# A minibinder against a thioredoxin-like domain

An isoleucine projects from a helix in the middle of this binding site, offering a branched, oily surface between charged neighbors. It belongs to the target, spermatogenesis-associated protein 20-like TRX domain-containing protein, of which the sequence here may be one domain.

Target sequence: MPNRLAKETSPYLLQHAENPVDWYPWGEEATSLARLRNKPILLSIGYSACHWCHVMERESFEDHTVAALMNELFVNVKVDREERPDIDQIYMKAVQAMTGGGGWPLTAFLTPEGTPFYGGTYFPPVPHQGIPSFTQVLRAAADAYKTRPDDVRGPGRKVISSNQKSICSDKGN

Starting binder, 64 residues: SPYIREMEEFFQLLRRFMTEEEMRRFLRAFRERARNAGSEEEIFRIFMQLFFRFFMEAQARRRQ

The predicted pose of the binder on its target:
């Protein structure tokens, strides 16, 4: 079954339409679902000519076990940086601030309100030279979202009625 | 301080993608929420939460 990217026009997004990952394009459907289900967003940004973006797709996004985990823990959003340079620039800056590095593929974990709390770039399918596997990253990000105090919380009401707290930093909330 | 530098960099980036009115609303909300903050770290957290909220709202309005 193709995911929602099948309705897009970007060749990069269409390339991912048959992934077992339930990819959403950037938009209200994804963010509303994240709020409703109290799930973090996994934002993945790349482009058609990006070699490591395609490597990560083959290694992780086409793997049914990895995709099942992604679909369970997150609302998964895919962005083509050439289509949305505004989203690319904003979230690249945030990941650079959190990690000290940047590049594509960009991987960011967001609250339903769009605030990044964890992120990086490429993650391998198995741990390698101090880099965690993608599934380790997925579980760590989901745990960080669930165990955070009030500053990283569920949908809607908390954003409006309570103090908004930090995005995820190296402090681990 | 690193927090202030980071906020300035994000603010300059925001100016590229938001109208003057949107920027004014952002700054007003930030000043209100940060009024009783006790540290630069807390101020940074408030800034970032509001930054992404206003960015997301502005993007939703500009569906074209």
């Amino acid at each position: 079954m193709p995911n929602r990217l099948a309705k897009e026009t970007s060749p990069y997004l269409l390339q991912h339409a048959e992934n077992p990952v339930d990819w959403y394009p950037w938009g209200e459907e994804a963010t509303s679902l994240a709020r409703l289900r109290n799930k973090p967003i996994l934002l993945s940004i790349g482009y058609s000519a990006c070699h490591w973006c395609h490597v990560m797709e083959r290694e992780s996004f086409e793997d049914h076990t990895v995709a099942a985990l992604m679909n369970e823990l997150f609302v998964n959003v895919k962005v083509d940086r050439e289509e949305r340079p505004d989203i690319d620039q904003i979230y690249m800056k945030a990941v650079q601030a959190m990690t000290g590095g940047g590049g594509w593929p960009l991987t960011a974990f967001l609250t339903p309100e769009g605030t990044p709390f964890y992120g990086g770039t490429y993650f391998p399918p198995v741990p390698h030279q101090g880099i965690p596997s993608f599934t380790q990253v997925l579980r760590a990000a989901a745990d960080a979202y669930k165990t955070r105090p009030d500053d990283v919380r569920g949908p809607g009401r908390k954003v409006i009625s309570s103090n908004q707290k930090s995005i995820c930093s190296d402090k681990g909330n | 301080s690193p927090y202030i530098r980071e906020m300035e960099e994000f603010f300059q980036l925001l100016r590229r993608f938001m109208t003057e009115e949107e920027m004014r609303r952002f700054l007003r909300a930030f000043r209100e929420r940060a009024r009783n903050a006790g540290s630069e770290e807390e101020i940074f957290r408030i800034f970032m939460q509001l930054f992404f909220r206003f960015f997301m709202e502005a993007q939703a309005r500009r569906r074209q």

All structures here are modeled, and the effects on binding are computed estimates that no experiment has tested.

That isoleucine is the target's Ile90. Around it the binder places Leu13 and Phe17 from its first helix, and Phe51, Phe52 and Phe55 from its third. Each candidate carries one or more mutations in the binder and is compared with the parent sequence, the best design up to that point.

## The third helix and the tail

What happens with isoleucine in place of Phe52? The result is a large predicted loss. The phenylalanine lies against the target's Ile90 and Tyr91 and the loop from Gly114 to Pro116, whereas the candidate finds no reliable binding position. Both side chains are hydrophobic, so the difference probably lies in the ring's reach and flat shape.

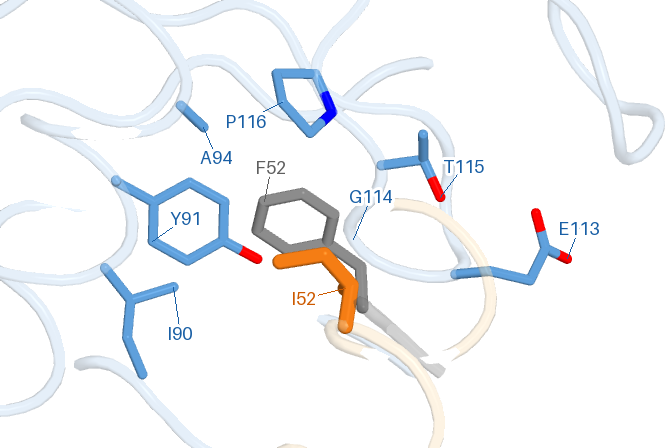
Isoleucine in place of Phe52 near the target's Ile90, Tyr91 and Pro116, with the old side chain gray, the new one orange and target residues blue. Throughout, dashed lines are the polar contacts of just the one model drawn; the text follows the consensus of the predictions, so the two can differ.

How about tyrosine in place of Phe11, together with glutamate in place of Arg63? This candidate is superior by the score and becomes the parent sequence. Position 11 has no lasting contact either way, and position 63 trades a brush with the target's Trp26 for an unpromising approach to the like-charged Glu28. Elsewhere, Phe10, Arg45 and Ala60 gain packing against the target's Ala97, Val152 and Glu28, respectively. That may help, but neither mutation's own contacts explain the result.

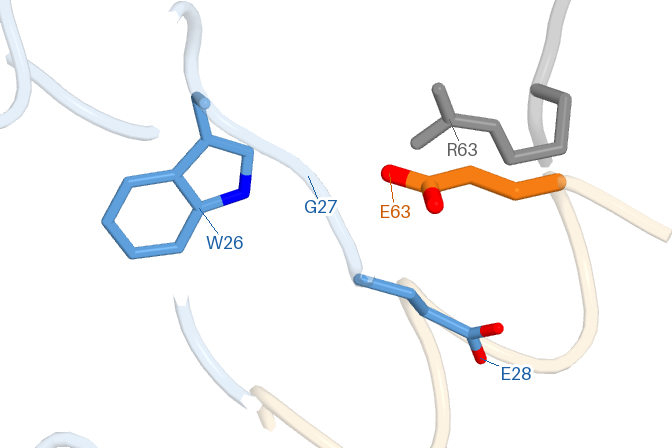
Glutamate in place of Arg63, beside the target's Trp26 and Glu28.

Can the binder take serine in place of Phe52 and tyrosine in place of Phe55? The pair brings a large predicted loss. Of the old ring's partners on the target, serine retains only Tyr91 and Pro116. Tyr55 keeps its packing and adds a hydrogen bond to the target's Asp86, but the binder shifts and Glu9 loses its salt bridge to the target's Lys93. Shrinking position 52 is the likelier cause.

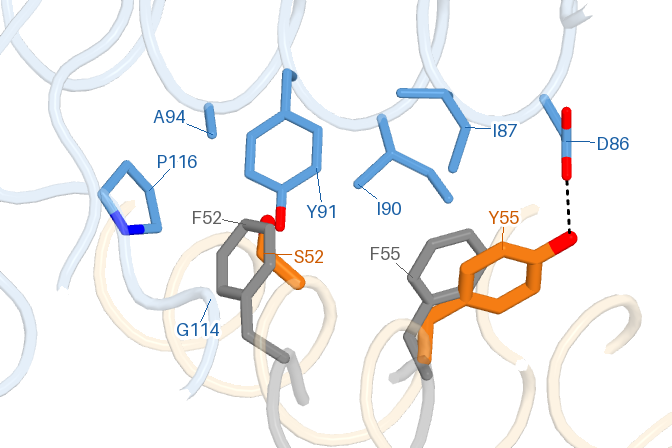
Serine in place of Phe52 and tyrosine in place of Phe55, with the target's Asp86, Ile90, Tyr91 and Pro116.

What does histidine in place of Met56 do? It is inferior by the score. Methionine rests on the target's Trp26, Thr31 and Gly114; histidine gives up Thr31 and forms a hydrogen bond with Tyr91. One new bond may not repay the cost of moving a polar ring out of water and into this spot.

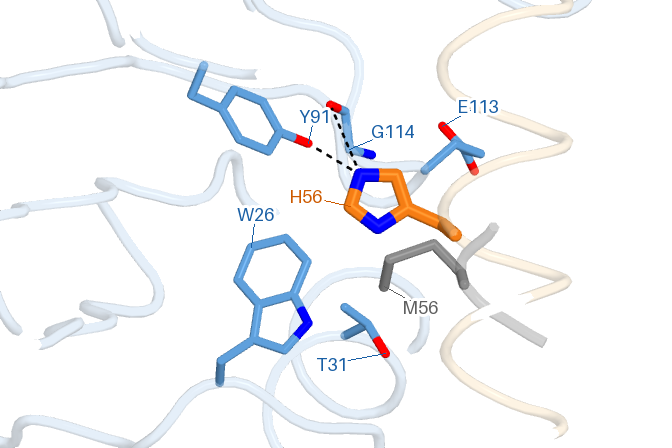
Histidine in place of Met56, among the target's Trp26, Thr31, Tyr91 and Gly114.

Would methionine in place of Phe52 work alongside asparagine in place of Ala60? The candidate is far inferior by the score. No dependable complex emerges to replace the ring's contacts or the alanine's packing on the target's Glu28. Flexible methionine may be a poor substitute for a rigid ring, though the asparagine could also contribute.

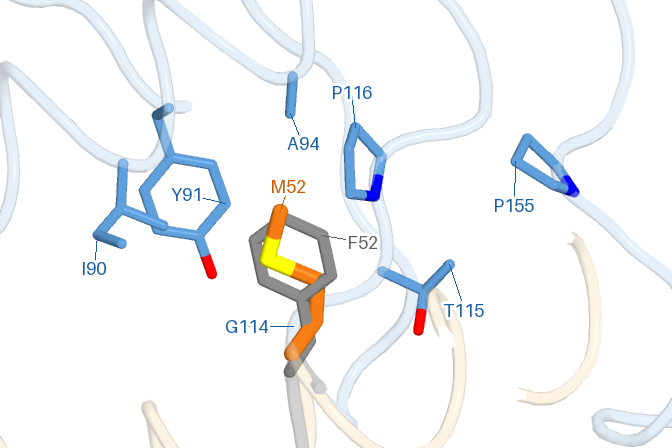
Methionine in place of Phe52, near the target's Ile90, Tyr91 and Pro116.

And tyrosine in place of Phe51, valine in place of Phe52 and aspartate in place of Met56? Again the predicted loss is large, and the binder's placement is uncertain. All three original residues pack against the target. Adding a hydroxyl, removing a ring and introducing a charge could each disturb that packing, and their effects cannot be separated.

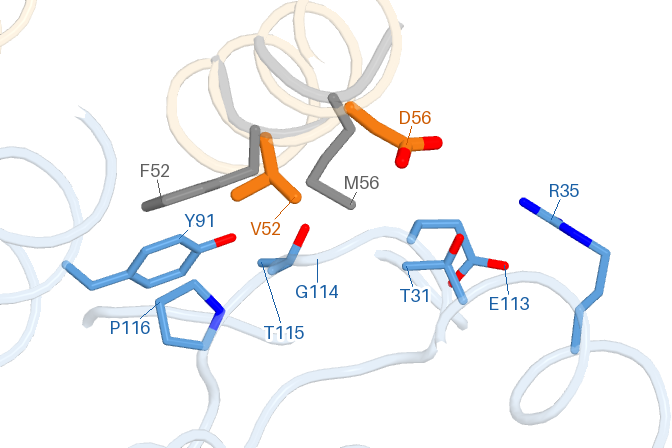
Valine in place of Phe52 and aspartate in place of Met56, laid onto the parent's pose near the target's Thr31, Tyr91 and Gly114.

## Around Arg84, Asp86 and Gln89 of the target

What follows from histidine in place of Gln59 and tryptophan in place of Ala60? A large predicted loss follows. Glutamine forms hydrogen bonds with the target's Arg84 and Asp86, while histidine keeps only the latter. Tryptophan spreads over the target's Gly27, Glu28 and Thr31, so touching more surface is evidently no guarantee of improvement. The contacts leave the size of the loss unexplained.

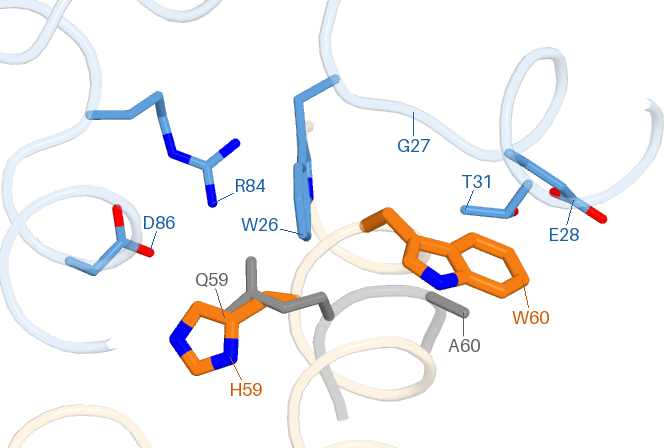
Histidine in place of Gln59 and tryptophan in place of Ala60, with the target's Glu28, Thr31, Arg84 and Asp86.

How does the binder fare with tyrosine in place of both Arg16 and Gln49? It comes out inferior by the score. Arginine's hydrogen bond to the target's Gln89 disappears, Tyr16 finds no steady partner, and Tyr49 only grazes the target's Thr115. Long, flexible polar side chains may suit these edges better than rings.

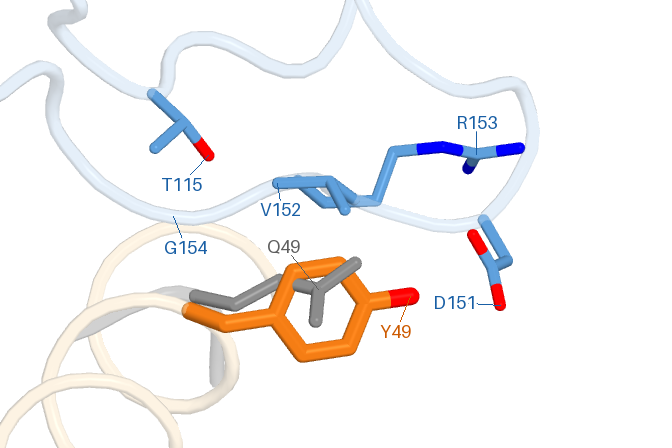
Tyrosine in place of Gln49, near the target's Thr115 and Asp151.

What about leucine in place of Phe55 with asparagine in place of Glu63? The predicted loss is large. Phe55 covers the target's Ile87 and Ile90, and the candidate has no trustworthy bound arrangement. Since asparagine removes an apparent repulsion from the target's Glu28, suspicion falls mainly on the smaller leucine, although it is not tested alone.

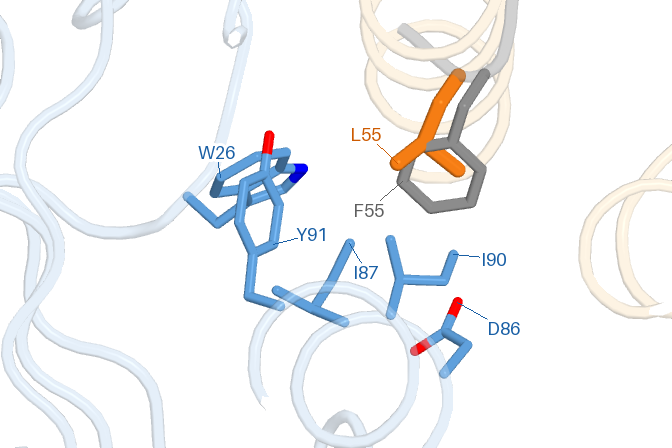
Leucine in place of Phe55, beside the target's Ile87 and Ile90.

What changes with aspartate in place of Gln59? There is a predicted gain, and this candidate takes over as the parent sequence. Where glutamine offers neutral hydrogen bonds, aspartate makes a salt bridge with the target's Arg84 and a hydrogen bond with Trp26. These apparently outweigh having the target's negative Asp86 close by.

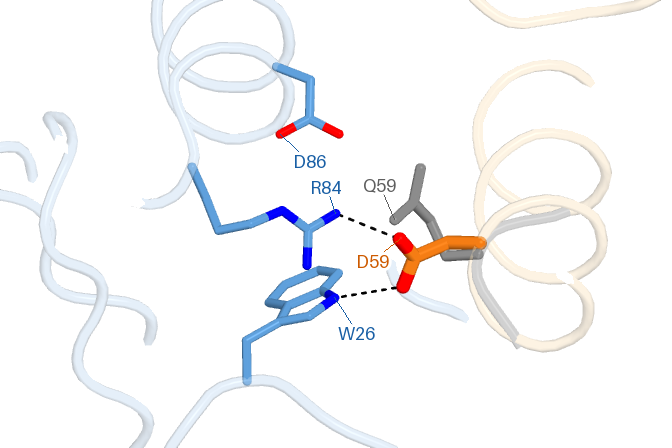
Aspartate in place of Gln59, with the target's Trp26, Arg84 and Asp86.

Now, what of lysine in place of Glu8, tyrosine in place of Phe17 and isoleucine in place of Asp59? Together they are inferior by the score. Position 8 stays out of contact, and Tyr17 preserves its packing while adding a hydrogen bond to the target's Gln89. Isoleucine leans on the target's Trp26 but cannot make either of aspartate's polar bonds, which plausibly accounts for the decline.

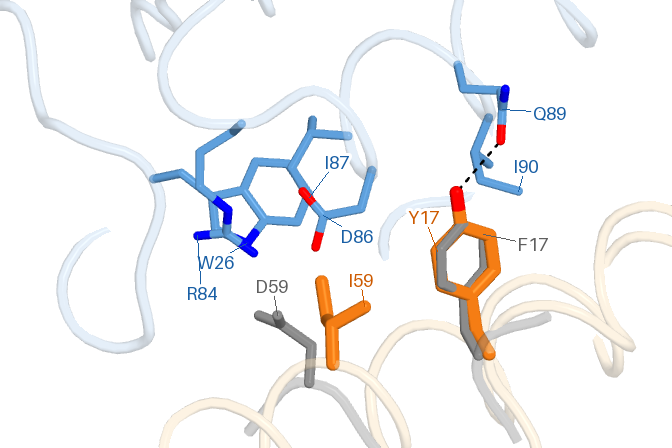
Tyrosine in place of Phe17 and isoleucine in place of Asp59, near the target's Trp26, Arg84 and Gln89.

## Ala97 and the target's C-terminal loop

What comes of leucine in place of Glu6 and glycine in place of Asn36? The pair gives a predicted gain and is carried forward. In the parent sequence, glutamate hardly meets the target's Ala97, whereas leucine packs against it, a natural match for a methyl group. Position 36 lies in a binder loop clear of the target, where glycine might ease a turn. Either mutation could contribute.

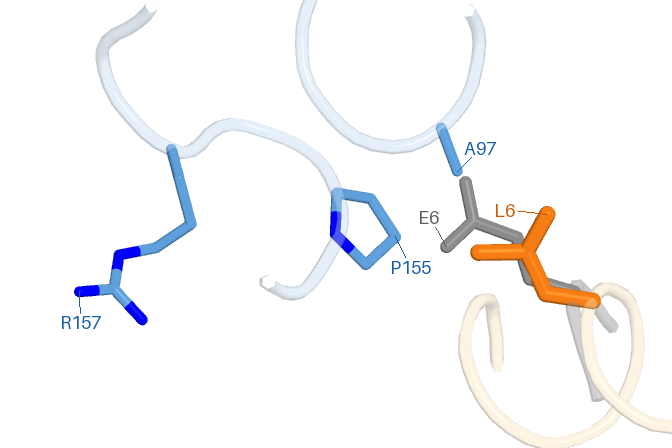
Leucine in place of Glu6, near the target's Ala97 and Pro155.

How do lysine in place of Arg16, tyrosine in place of Phe44 and glutamate in place of Gln49 behave together? They prove superior by the score, and all three enter the parent sequence. Lysine preserves the hydrogen bond to the target's Gln89, and position 49 remains marginal. Tyr44 settles against the target's Gly154 and Pro155, where phenylalanine has no steady contact. Aromatic rings pack well on proline, making this a plausible but unproven source of the gain.

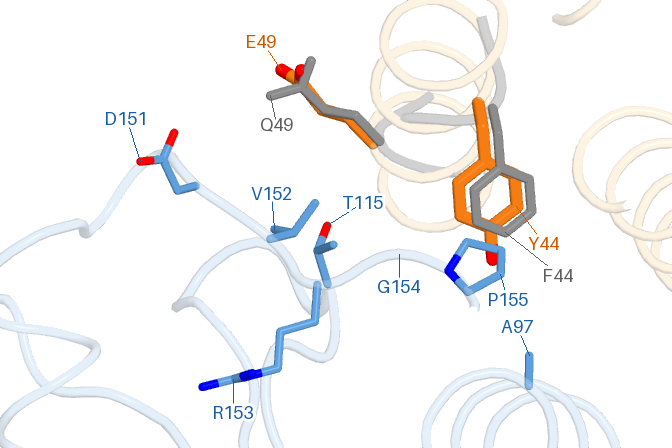
Tyrosine in place of Phe44 and glutamate in place of Gln49, with the target's Thr115, Gly154 and Pro155.

Does lysine in place of Arg45 matter? The score is essentially unchanged, so arginine stays. Arginine skims the target's Asp150, while lysine lies against Pro155. The charge is the same, and this peripheral contact seems to add little.

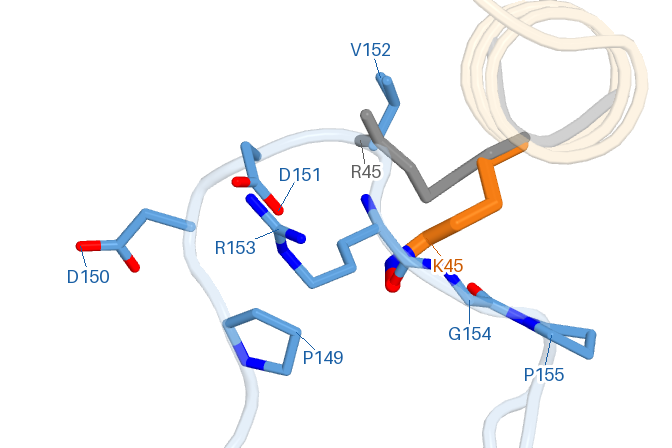
Lysine in place of Arg45, beside the target's Asp150 and Pro155.

## In and around the hydrophobic patch

What is the effect of glutamate in place of Leu27 and histidine in place of Phe54? They produce a large predicted loss. Neither position holds a contact with the target before or after, yet the binder moves, and both Phe17 and Phe52 lose the target's Ile90. The original hydrophobic residues may brace the binder's helices and so position the side chains that do touch.

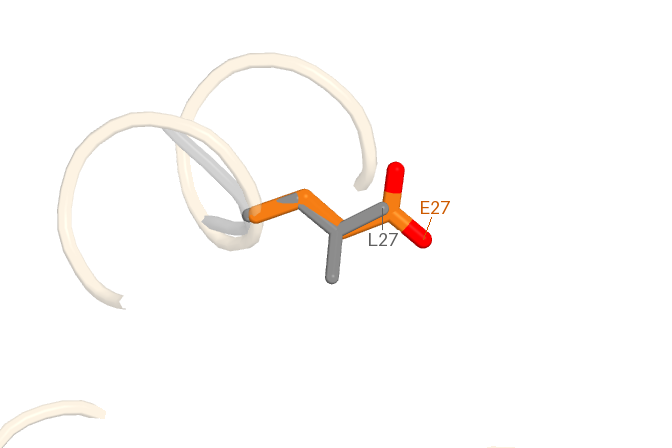
Glutamate in place of Leu27, with the old binder laid onto the new pose and no target residue near enough to draw.

And leucine in place of Met56? The candidate is level by the score, and methionine is retained. Leucine keeps the target's Trp26 and exchanges Thr31 for Glu113, while Lys16 loses its hydrogen bond to the target's Gln89. Set beside the histidine result, this suggests that nonpolar character matters more at position 56 than exact partners.

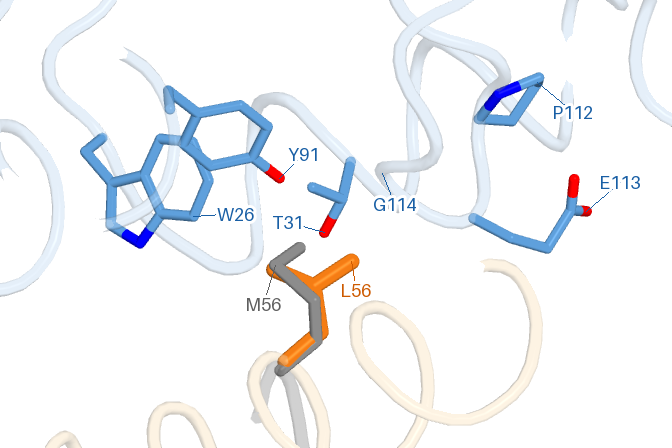
Leucine in place of Met56, near the target's Trp26, Thr31 and Glu113.

How does histidine in place of Phe52 compare? It yields a predicted loss, though a plain one this time. Histidine holds the target's Tyr91 and the loop from Gly114 to Pro116 but lets go of Ile90. A flat ring seems to preserve much of the fit, with phenylalanine's larger, oilier ring needed to complete it.

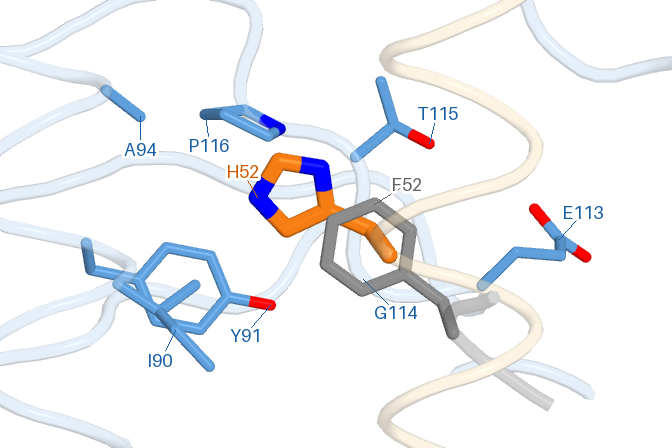
Histidine in place of Phe52, among the target's Ile90, Tyr91 and Pro116.

What does arginine in place of both Pro2 and Ala60 bring? Neither a gain nor a loss is predicted, and the parent sequence stands. Unlike proline, Arg2 reaches the target, forming a hydrogen bond with the backbone of Ala97. Arg60 packs on the target's Glu28 as alanine does. Water competes for exposed hydrogen bonds, which may explain the small return.

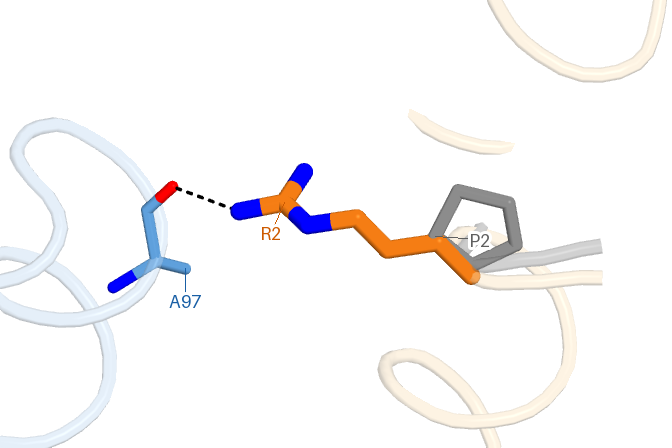
Arginine in place of Pro2 near the target's Ala97, with the old binder laid onto the new pose.

What happens with lysine in place of Glu8, isoleucine in place of Asp59 and arginine in place of Ala60? This combination is inferior by the score. Lys8 has no steady partner, and Arg60 forms a salt bridge with the target's Glu28 but approaches its positive Arg35. Isoleucine gives up aspartate's bonds to the target's Trp26 and Arg84 for only glancing contact. That probably matters most, although both candidates with Ile59 also carry Lys8.

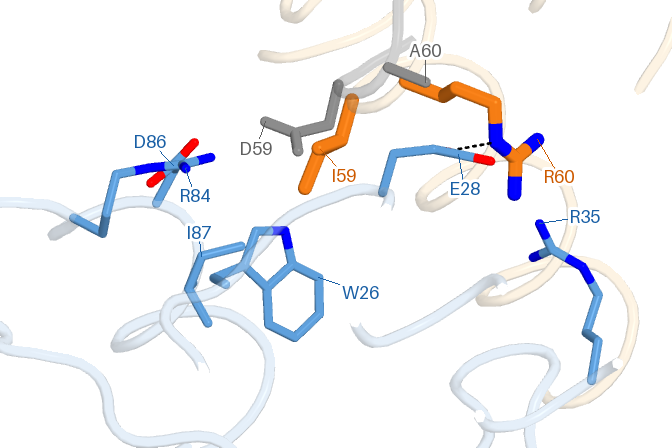
Isoleucine in place of Asp59 and arginine in place of Ala60, with the target's Trp26, Glu28, Arg35 and Arg84.

## The whole interface

The best design is the parent sequence that carries Leu6, Tyr11, Lys16, Gly36, Tyr44, Glu49, Asp59 and Glu63. It is far superior to the starting binder by the score, and its interface is predicted with confidence.

Final sequence: SPYIRLMEEFYQLLRKFMTEEEMRRFLRAFRERARGAGSEEEIYRIFMELFFRFFMEADARREQ

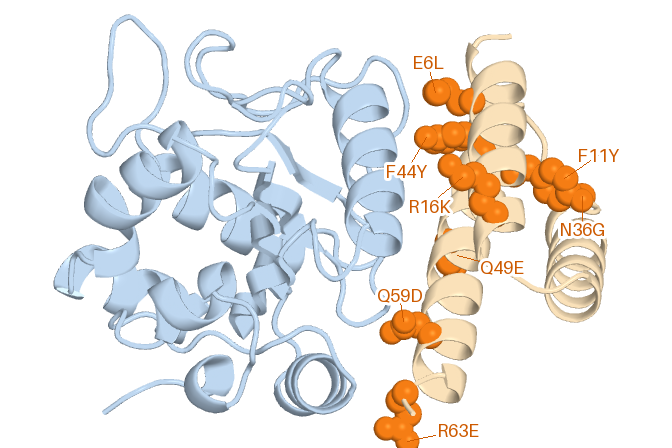
The final complex, with the target pale blue, the binder pale orange and the side chains that differ from the start as orange spheres.

What does this target want from a binder? The predictions favor a hydrophobic cluster over its Ile90, built from Leu13, Phe17, Phe51, Phe52 and Phe55. The evidence is strongest for phenylalanine at position 52, where every replacement tried comes with a predicted loss. Position 55 probably needs its ring too, and position 56 suits methionine or leucine against the target's Trp26.

Around that center, the models favor aspartate at position 59, facing the target's Arg84 and Trp26. The best design also pairs Glu9 and Glu41 with the target's Lys93 and Arg157, and Lys16 with its Gln89. Leu6 and Tyr44 extend the packing toward the target's Ala97 and Pro155, though each arrives with other mutations.

The predictions argue against smaller or polar side chains in the hydrophobic patch, an oily residue at position 59, and making the binder's supporting positions 27 and 54 polar together. An extra contact at the rim is rarely enough on its own to improve predicted binding.